Side-chain chemistry of a nanobody against a peptidylprolyl isomerase

This site on a peptidylprolyl isomerase from Clupeocephala combines an aromatic, water-avoiding pocket with a charged rim. A binder has to cover the greasy surface while compensating polar groups for the water they lose.

Target sequence: MGVEIETITPGDGRTFPKKGQTCVVHYVGSLTDGRKFDSSRDRDKPFRFKIGKQEVIRGWEEGVVQMSVGQRAKLTCSPDYAYGNKGHPGIIPPNATLIFDVELLGLE

Starting nanobody: QVQLQESGGGLVQAGGSLRLSCTTSGRTSRVKVISWFRQAPGEEREFVGAIPWNGGSTDYADSVKGRFTISRDNAKNTFYLQMNSLKTEDTAVYYCAASRLMVALRGDDQDYWGQGTQVTVSS

The two are predicted to dock like this:
Amino acid sequence: MGVEIETITPGDGRTFPKKGQTCVVHYVGSLTDGRKFDSSRDRDKPFRFKIGKQEVIRGWEEGVVQMSVGQRAKLTCSPDYAYGNKGHPGIIPPNATLIFDVELLGLE
Amino acid sequence: QVQLQESGGGLVQAGGSLRLSCTTSGRTSRVKVISWFRQAPGEEREFVGAIPWNGGSTDYADSVKGRFTISRDNAKNTFYLQMNSLKTEDTAVYYCAASRLMVALRGDDQDYWGQGTQVTVSS
């Protein structure tokens, strides 16, 4: 499986993203060794993206659509569902599994 | 804290080429990705391509693959969009954008935006 979802805080269990909606999230992204590479919380501004429009990595496309509003979850994304064998030099190594702590704050 | 200024837009005939520049200044140490977007009248802003701040793998929208190339200068304060084999549907205002986030591959939630430069492709 390319993305695993582990609930930290349950959501409302009824309000799920639909294709084309804007998901409003906070997240922290880490490598498997714990190094943080990305954080909307550090910039103190939620991140917004349209689900189903390929605006984010595949692990998020498939993972966040399964979350309900209010849910906070750990998404573990295999390299094929993230940045693959290319990675991002200096930030994401090749073939890296990524861990995201994602909170779905709302839909717009 | 980060300023972006596009330049190099103008009128060009279909089949021609144009190079846009995006000059960056300010507190760029936290910038992770530089992207180009475009917006035609009455359309939503459209992703064109992206390059990591330190270089590496570029990403391009399918509509421009093979025709557009993103690069940076040695000082790393200017990024270029080389546009070849231009088509009338490439007519748009082109924006450069900067993000402190890696996950924002193609989305328009960017931390900083330039003012835009007009590209008009005539038949």

All structures and binding outcomes here are computed rather than measured. Each trial makes substitutions in the parent sequence, the best nanobody so far. Numbering runs sequentially along each chain, without an antibody scheme.

1. What does L105R+R106S do in CDR3? Predicted affinity falls sharply. Leu105 and Arg106 both form backbone hydrogen bonds with target Glu55, and Leu105 rests against target Val56 and Ile57. The variant cannot be placed reliably. Charge may suit that greasy patch poorly, but neither substitution is isolated.

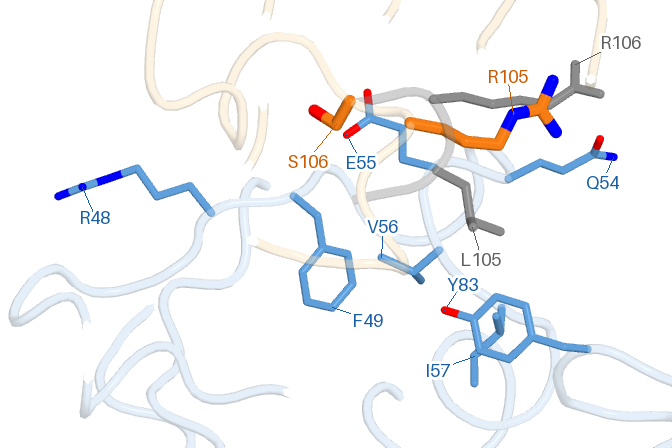
L105R+R106S laid onto the parent's pose, with old side chains gray, new ones orange, and target residues, including Glu55, Val56 and Ile57, blue. The close-ups each come from a single predicted structure, whose polar contacts are dashed; a bond that most other predictions lack is treated as absent in the text.

2. How does D109N fare in CDR3? It is predicted to weaken binding. Asp109 forms a salt bridge with target Arg43 and a hydrogen bond to the target's Arg48 backbone. Asparagine keeps the shape without the charge, which may explain why the variant's placement is uncertain.

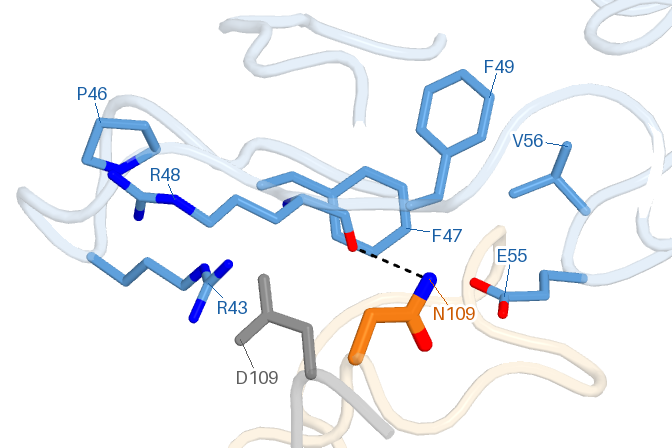
D109N beside target Arg43, Phe47 and Arg48.

3. What follows from reversing a charge with R106E? The variant ranks far worse and has no dependable pose. Arg106 bonds to target Glu55 through the backbone, which glutamate could also do, but the two acids might repel each other.

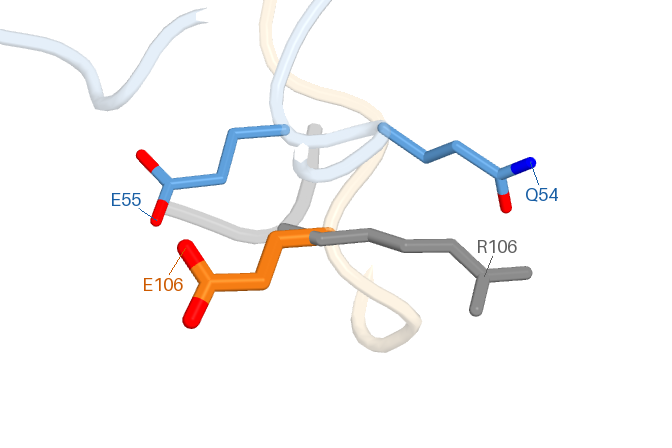
R106E beside target Gln54 and Glu55.

4. What about D109S? This is a much poorer predicted binder, with no clear binding arrangement. Short, neutral serine cannot replace the salt bridge to target Arg43, and probably offers less packing against target Phe47 and Arg48 than aspartate or asparagine.

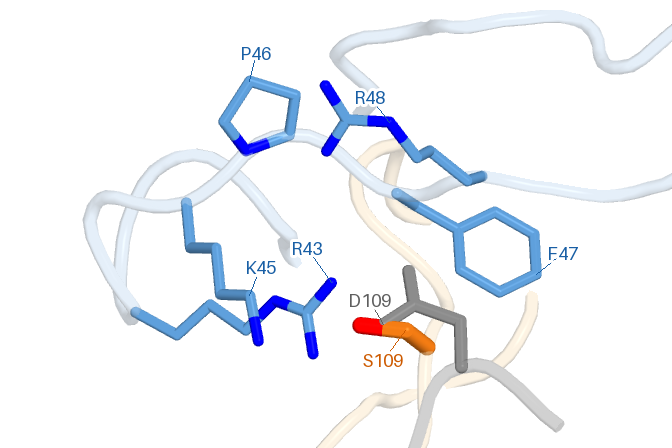
D109S laid onto the parent's pose near target Arg43, Phe47 and Arg48.

5. What happens with P52L+M102Y? The pair is predicted to strengthen binding and joins the parent sequence. In CDR2, Leu52 touches target His88 as proline did. In CDR3, Tyr102 keeps methionine's contacts with target Asp38 and Ile91 and gains Phe37, but loses His88 and a backbone hydrogen bond to Tyr83. Binder Lys32 loses its bond to target Phe37, and binder Val103 leaves target Trp60 and Phe100. New aromatic packing may outweigh these losses, though neither substitution can be credited alone.

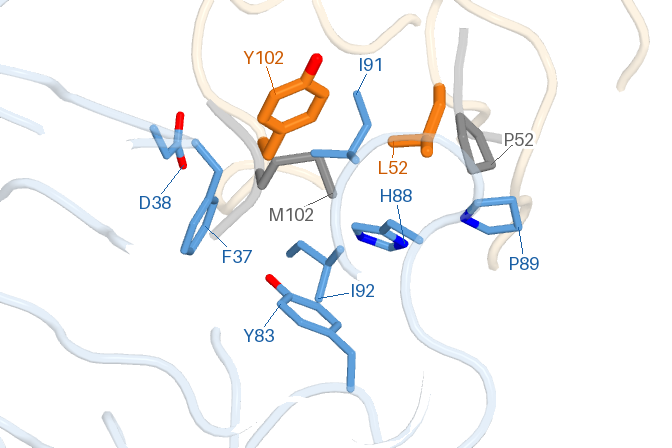
P52L+M102Y among target Phe37, Asp38, His88 and Ile91.

6. How does R106G compare? It is expected to hurt badly, and the pose becomes uncertain. Arg106 now only grazes target Gln54 and Glu55, so contacts do not explain the loss. Glycine may loosen the loop.

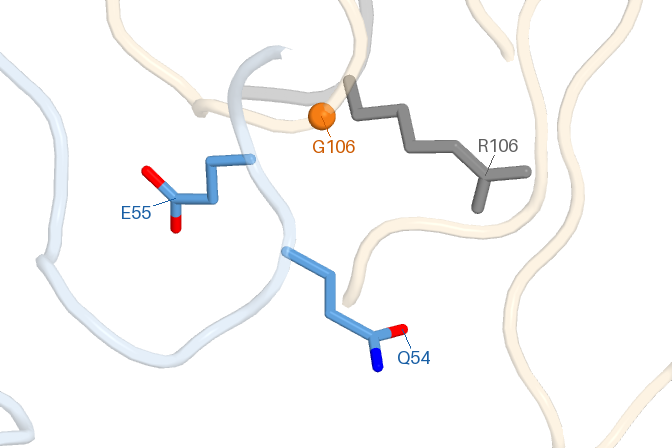
R106G near target Gln54 and Glu55.

7. What comes of replacing two glycines with G56A+G107F? Predicted affinity drops steeply. Gly56 in CDR2 brushes target Pro89, and Gly107 in CDR3 brushes target Glu55. The variant has no trustworthy placement; added bulk at either position might distort a loop.

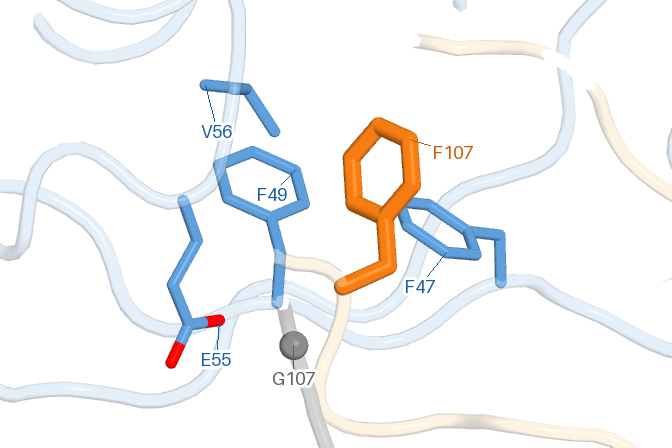
G107F near target Phe47, Phe49 and Glu55.

8. Where does L105Y+D109S rank? Far worse, with no reliable pose. Leu105 now only skims target His88, while Asp109 still pairs with target Arg43. D109S alone ranks far worse in trial 4, so it could account for this result without any harm from tyrosine.

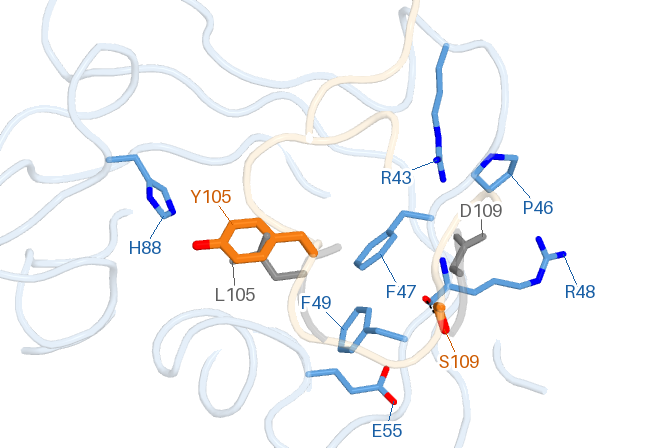
L105Y+D109S with target Arg43, Arg48 and His88.

9. What effect does R30H have in CDR1? Predicted binding is about the same, and the parent sequence stays. Arg30 makes glancing contact with target Asp42, while histidine finds no steady partner. Binder Val103 regains target Trp60 without evident benefit.

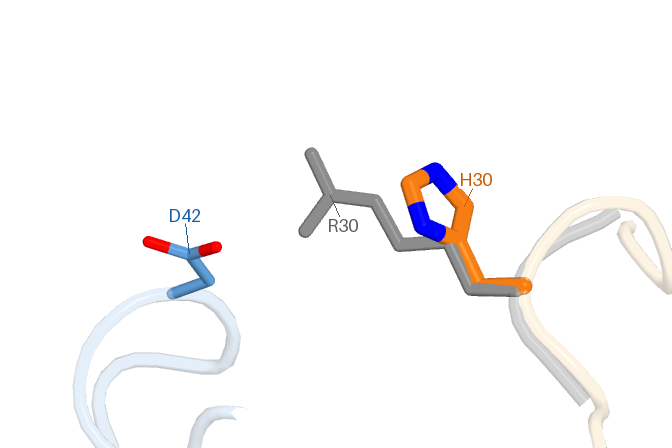
R30H near target Asp42.

10. What does G107S do? Predicted affinity rises greatly, and the substitution is carried forward. Where glycine only brushed target Glu55, serine lies against target Phe47 and hydrogen-bonds to the target's Arg48 backbone. Binder Arg106 also settles against Glu55, while binder Asp109 leaves Phe47. A small hydroxyl side chain seems well suited to fastening CDR3 to this strand.

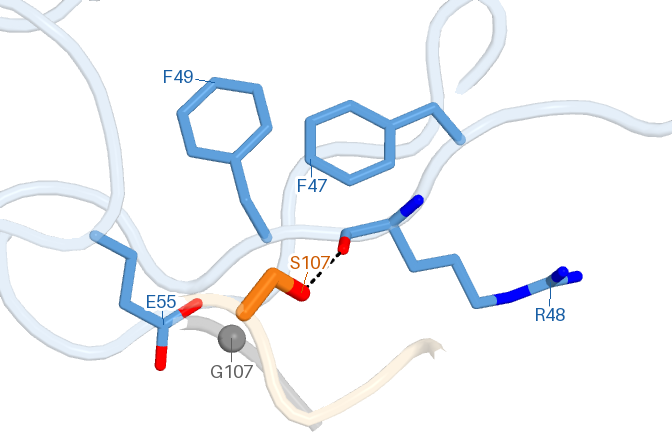
G107S beside target Phe47, Arg48 and Glu55.

11. How does Y102V+D111Y fare in CDR3? It is predicted to weaken binding severely and leaves the pose unresolved. Valine probably cannot match tyrosine's reach across target Phe37 and Ile91, and replacing Asp111 removes a second salt bridge to target Arg43. Either loss could be responsible.

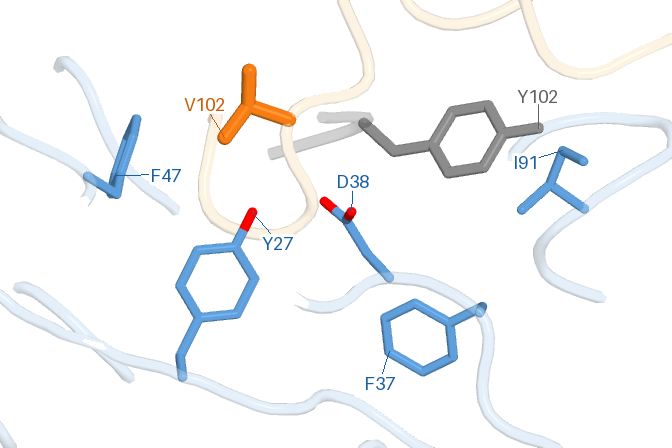
Y102V among target Phe37, Asp38 and Ile91.

12. And S107V+D111E? The variant ranks far worse and cannot be positioned with confidence. Valine lacks serine's hydroxyl for bonding to target Arg48. Glutamate keeps the charge but may be too long to pair well with target Arg43. Their effects cannot be separated.

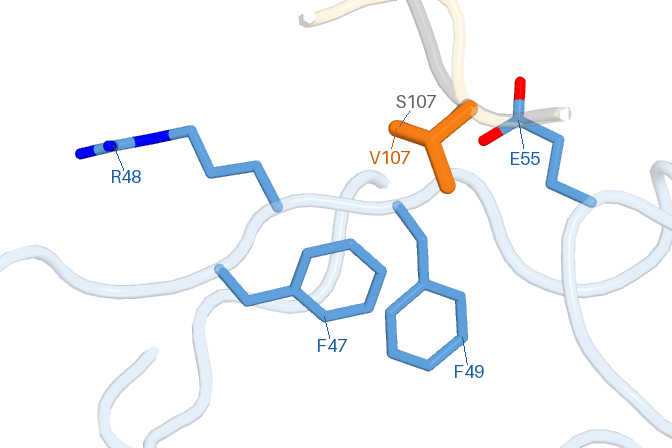
S107V near target Phe47 and Arg48.

13. What happens with V103M in CDR3? It gives a better predicted binder, which becomes the parent sequence. Valine touches target Tyr27 and Phe47. Methionine keeps both, along with the backbone hydrogen bond to target Asp38, and also reaches target Val56, Ile57, Trp60 and Phe100. Its longer, flexible, nonpolar side chain apparently fills the pocket more completely.

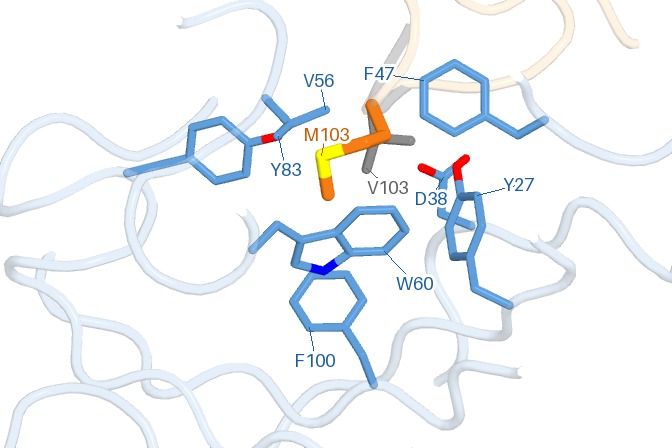
V103M among target Tyr27, Phe47, Trp60 and Phe100.

14. How does R30H behave in this parent sequence? The ranking is essentially unchanged, so arginine stays. Histidine again gives up only a marginal contact with target Asp42, suggesting that this position contributes little.

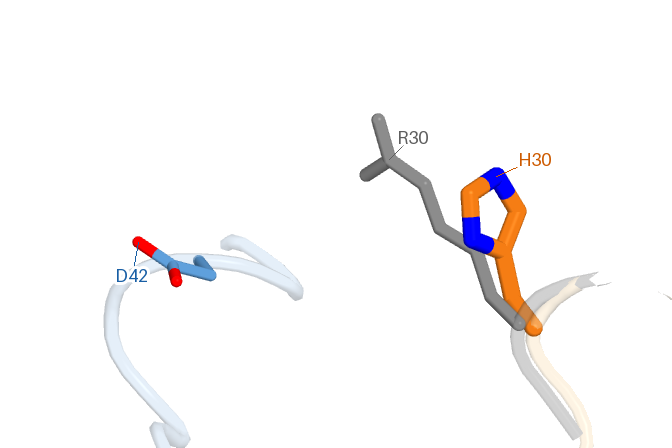
R30H beside target Asp42.

15. What follows from M103A? Predicted affinity falls a long way, and no convincing pose emerges. Alanine's methyl group cannot span the pocket from target Tyr27 to Trp60 as methionine does, and would probably leave a cavity.

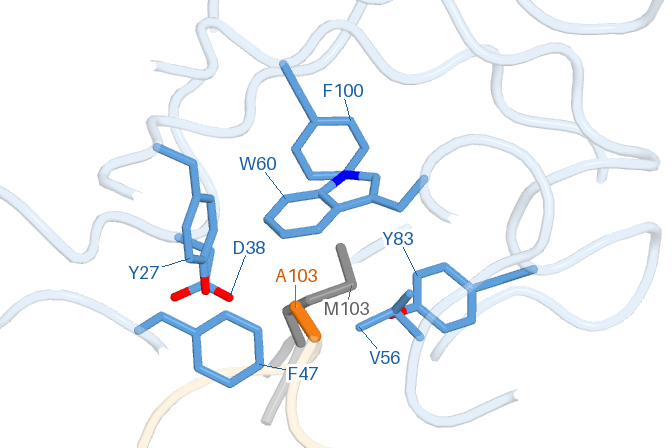
M103A among target Tyr27, Val56 and Trp60.

16. How does S107K compare? It is expected to hurt greatly. Lysine trades serine's contacts with target Phe47 and Arg48 for packing against target Glu55 and a hydrogen bond to its backbone. Binder Met103 loses target Ile57, and binder Asn54 loses its bond to target Pro89. The long side chain may not fit beside the strand, shifting the nanobody.

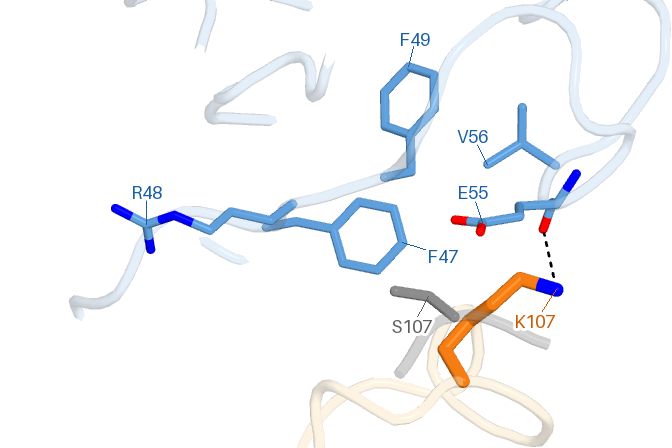
S107K near target Phe47, Arg48 and Glu55.

17. Where does L101V+Y102M rank? Far worse. Leu101 in CDR3 meets target Tyr27, Asp38, Ser39, Ser40, Arg43 and Phe47, whereas valine reaches only Arg43. Met102 exchanges target Phe37 for His88. Leucine's lost packing is a plausible cause, though it is not tested alone.

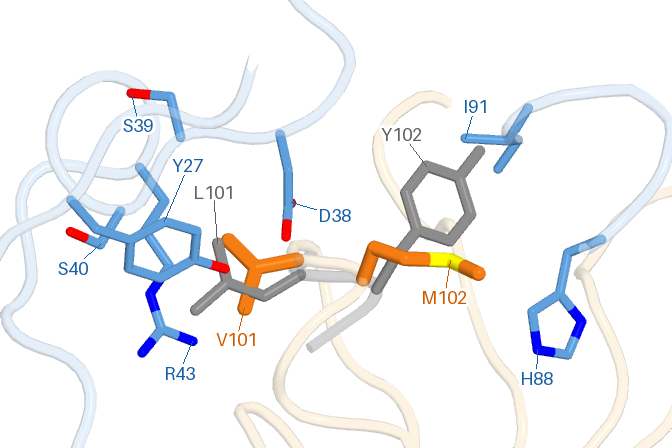
L101V+Y102M among target Tyr27, Asp38, Arg43 and His88.

18. What does R100Y+Y102N do in CDR3? It yields a much poorer predicted binder. Tyr100 stays against target Arg43 without arginine's like charge. Asn102 keeps target Ile91 but gives up packing against target Phe37 and Asp38, gaining a hydrogen bond to the Phe37 backbone. Binder Ala104 also loses target Phe47. Reduced packing may outweigh any electrostatic relief, but either substitution could contribute.

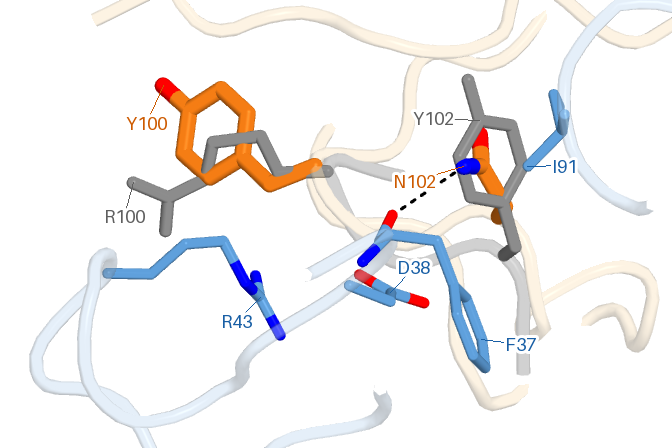
R100Y+Y102N beside target Phe37, Asp38, Arg43 and Ile91.

The best design carries P52L+M102Y+V103M+G107S. It ranks far better than the start and has a confidently predicted interface.

Final sequence: QVQLQESGGGLVQAGGSLRLSCTTSGRTSRVKVISWFRQAPGEEREFVGAILWNGGSTDYADSVKGRFTISRDNAKNTFYLQMNSLKTEDTAVYYCAASRLYMALRSDDQDYWGQGTQVTVSS

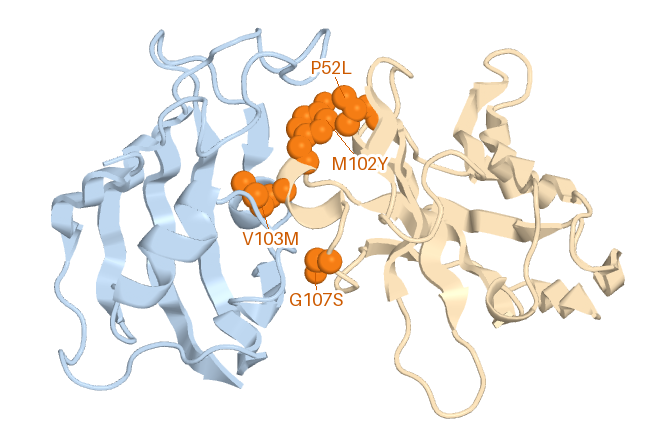
The final complex, with the target pale blue, the binder pale orange and the side chains of P52L+M102Y+V103M+G107S as orange spheres.

For this target, the predictions favor an interface carried by CDR3. Binder position 103 needs a long nonpolar side chain for the aromatic pocket, and position 107 a small hydrogen-bond donor for the target's Arg48 backbone. Aspartate is favored at 109, opposite target Arg43. Binder Leu101, Tyr102 and Asp111, along with Leu52 in CDR2, complete the favored arrangement, though their support comes from paired substitutions.

The predictions argue against shrinking binder position 103, neutralizing 109, putting lysine and possibly other bulky residues at 107, or replacing Arg106 with glutamate or glycine. They favor filling the hydrophobic pocket while keeping short polar side chains paired with its rim.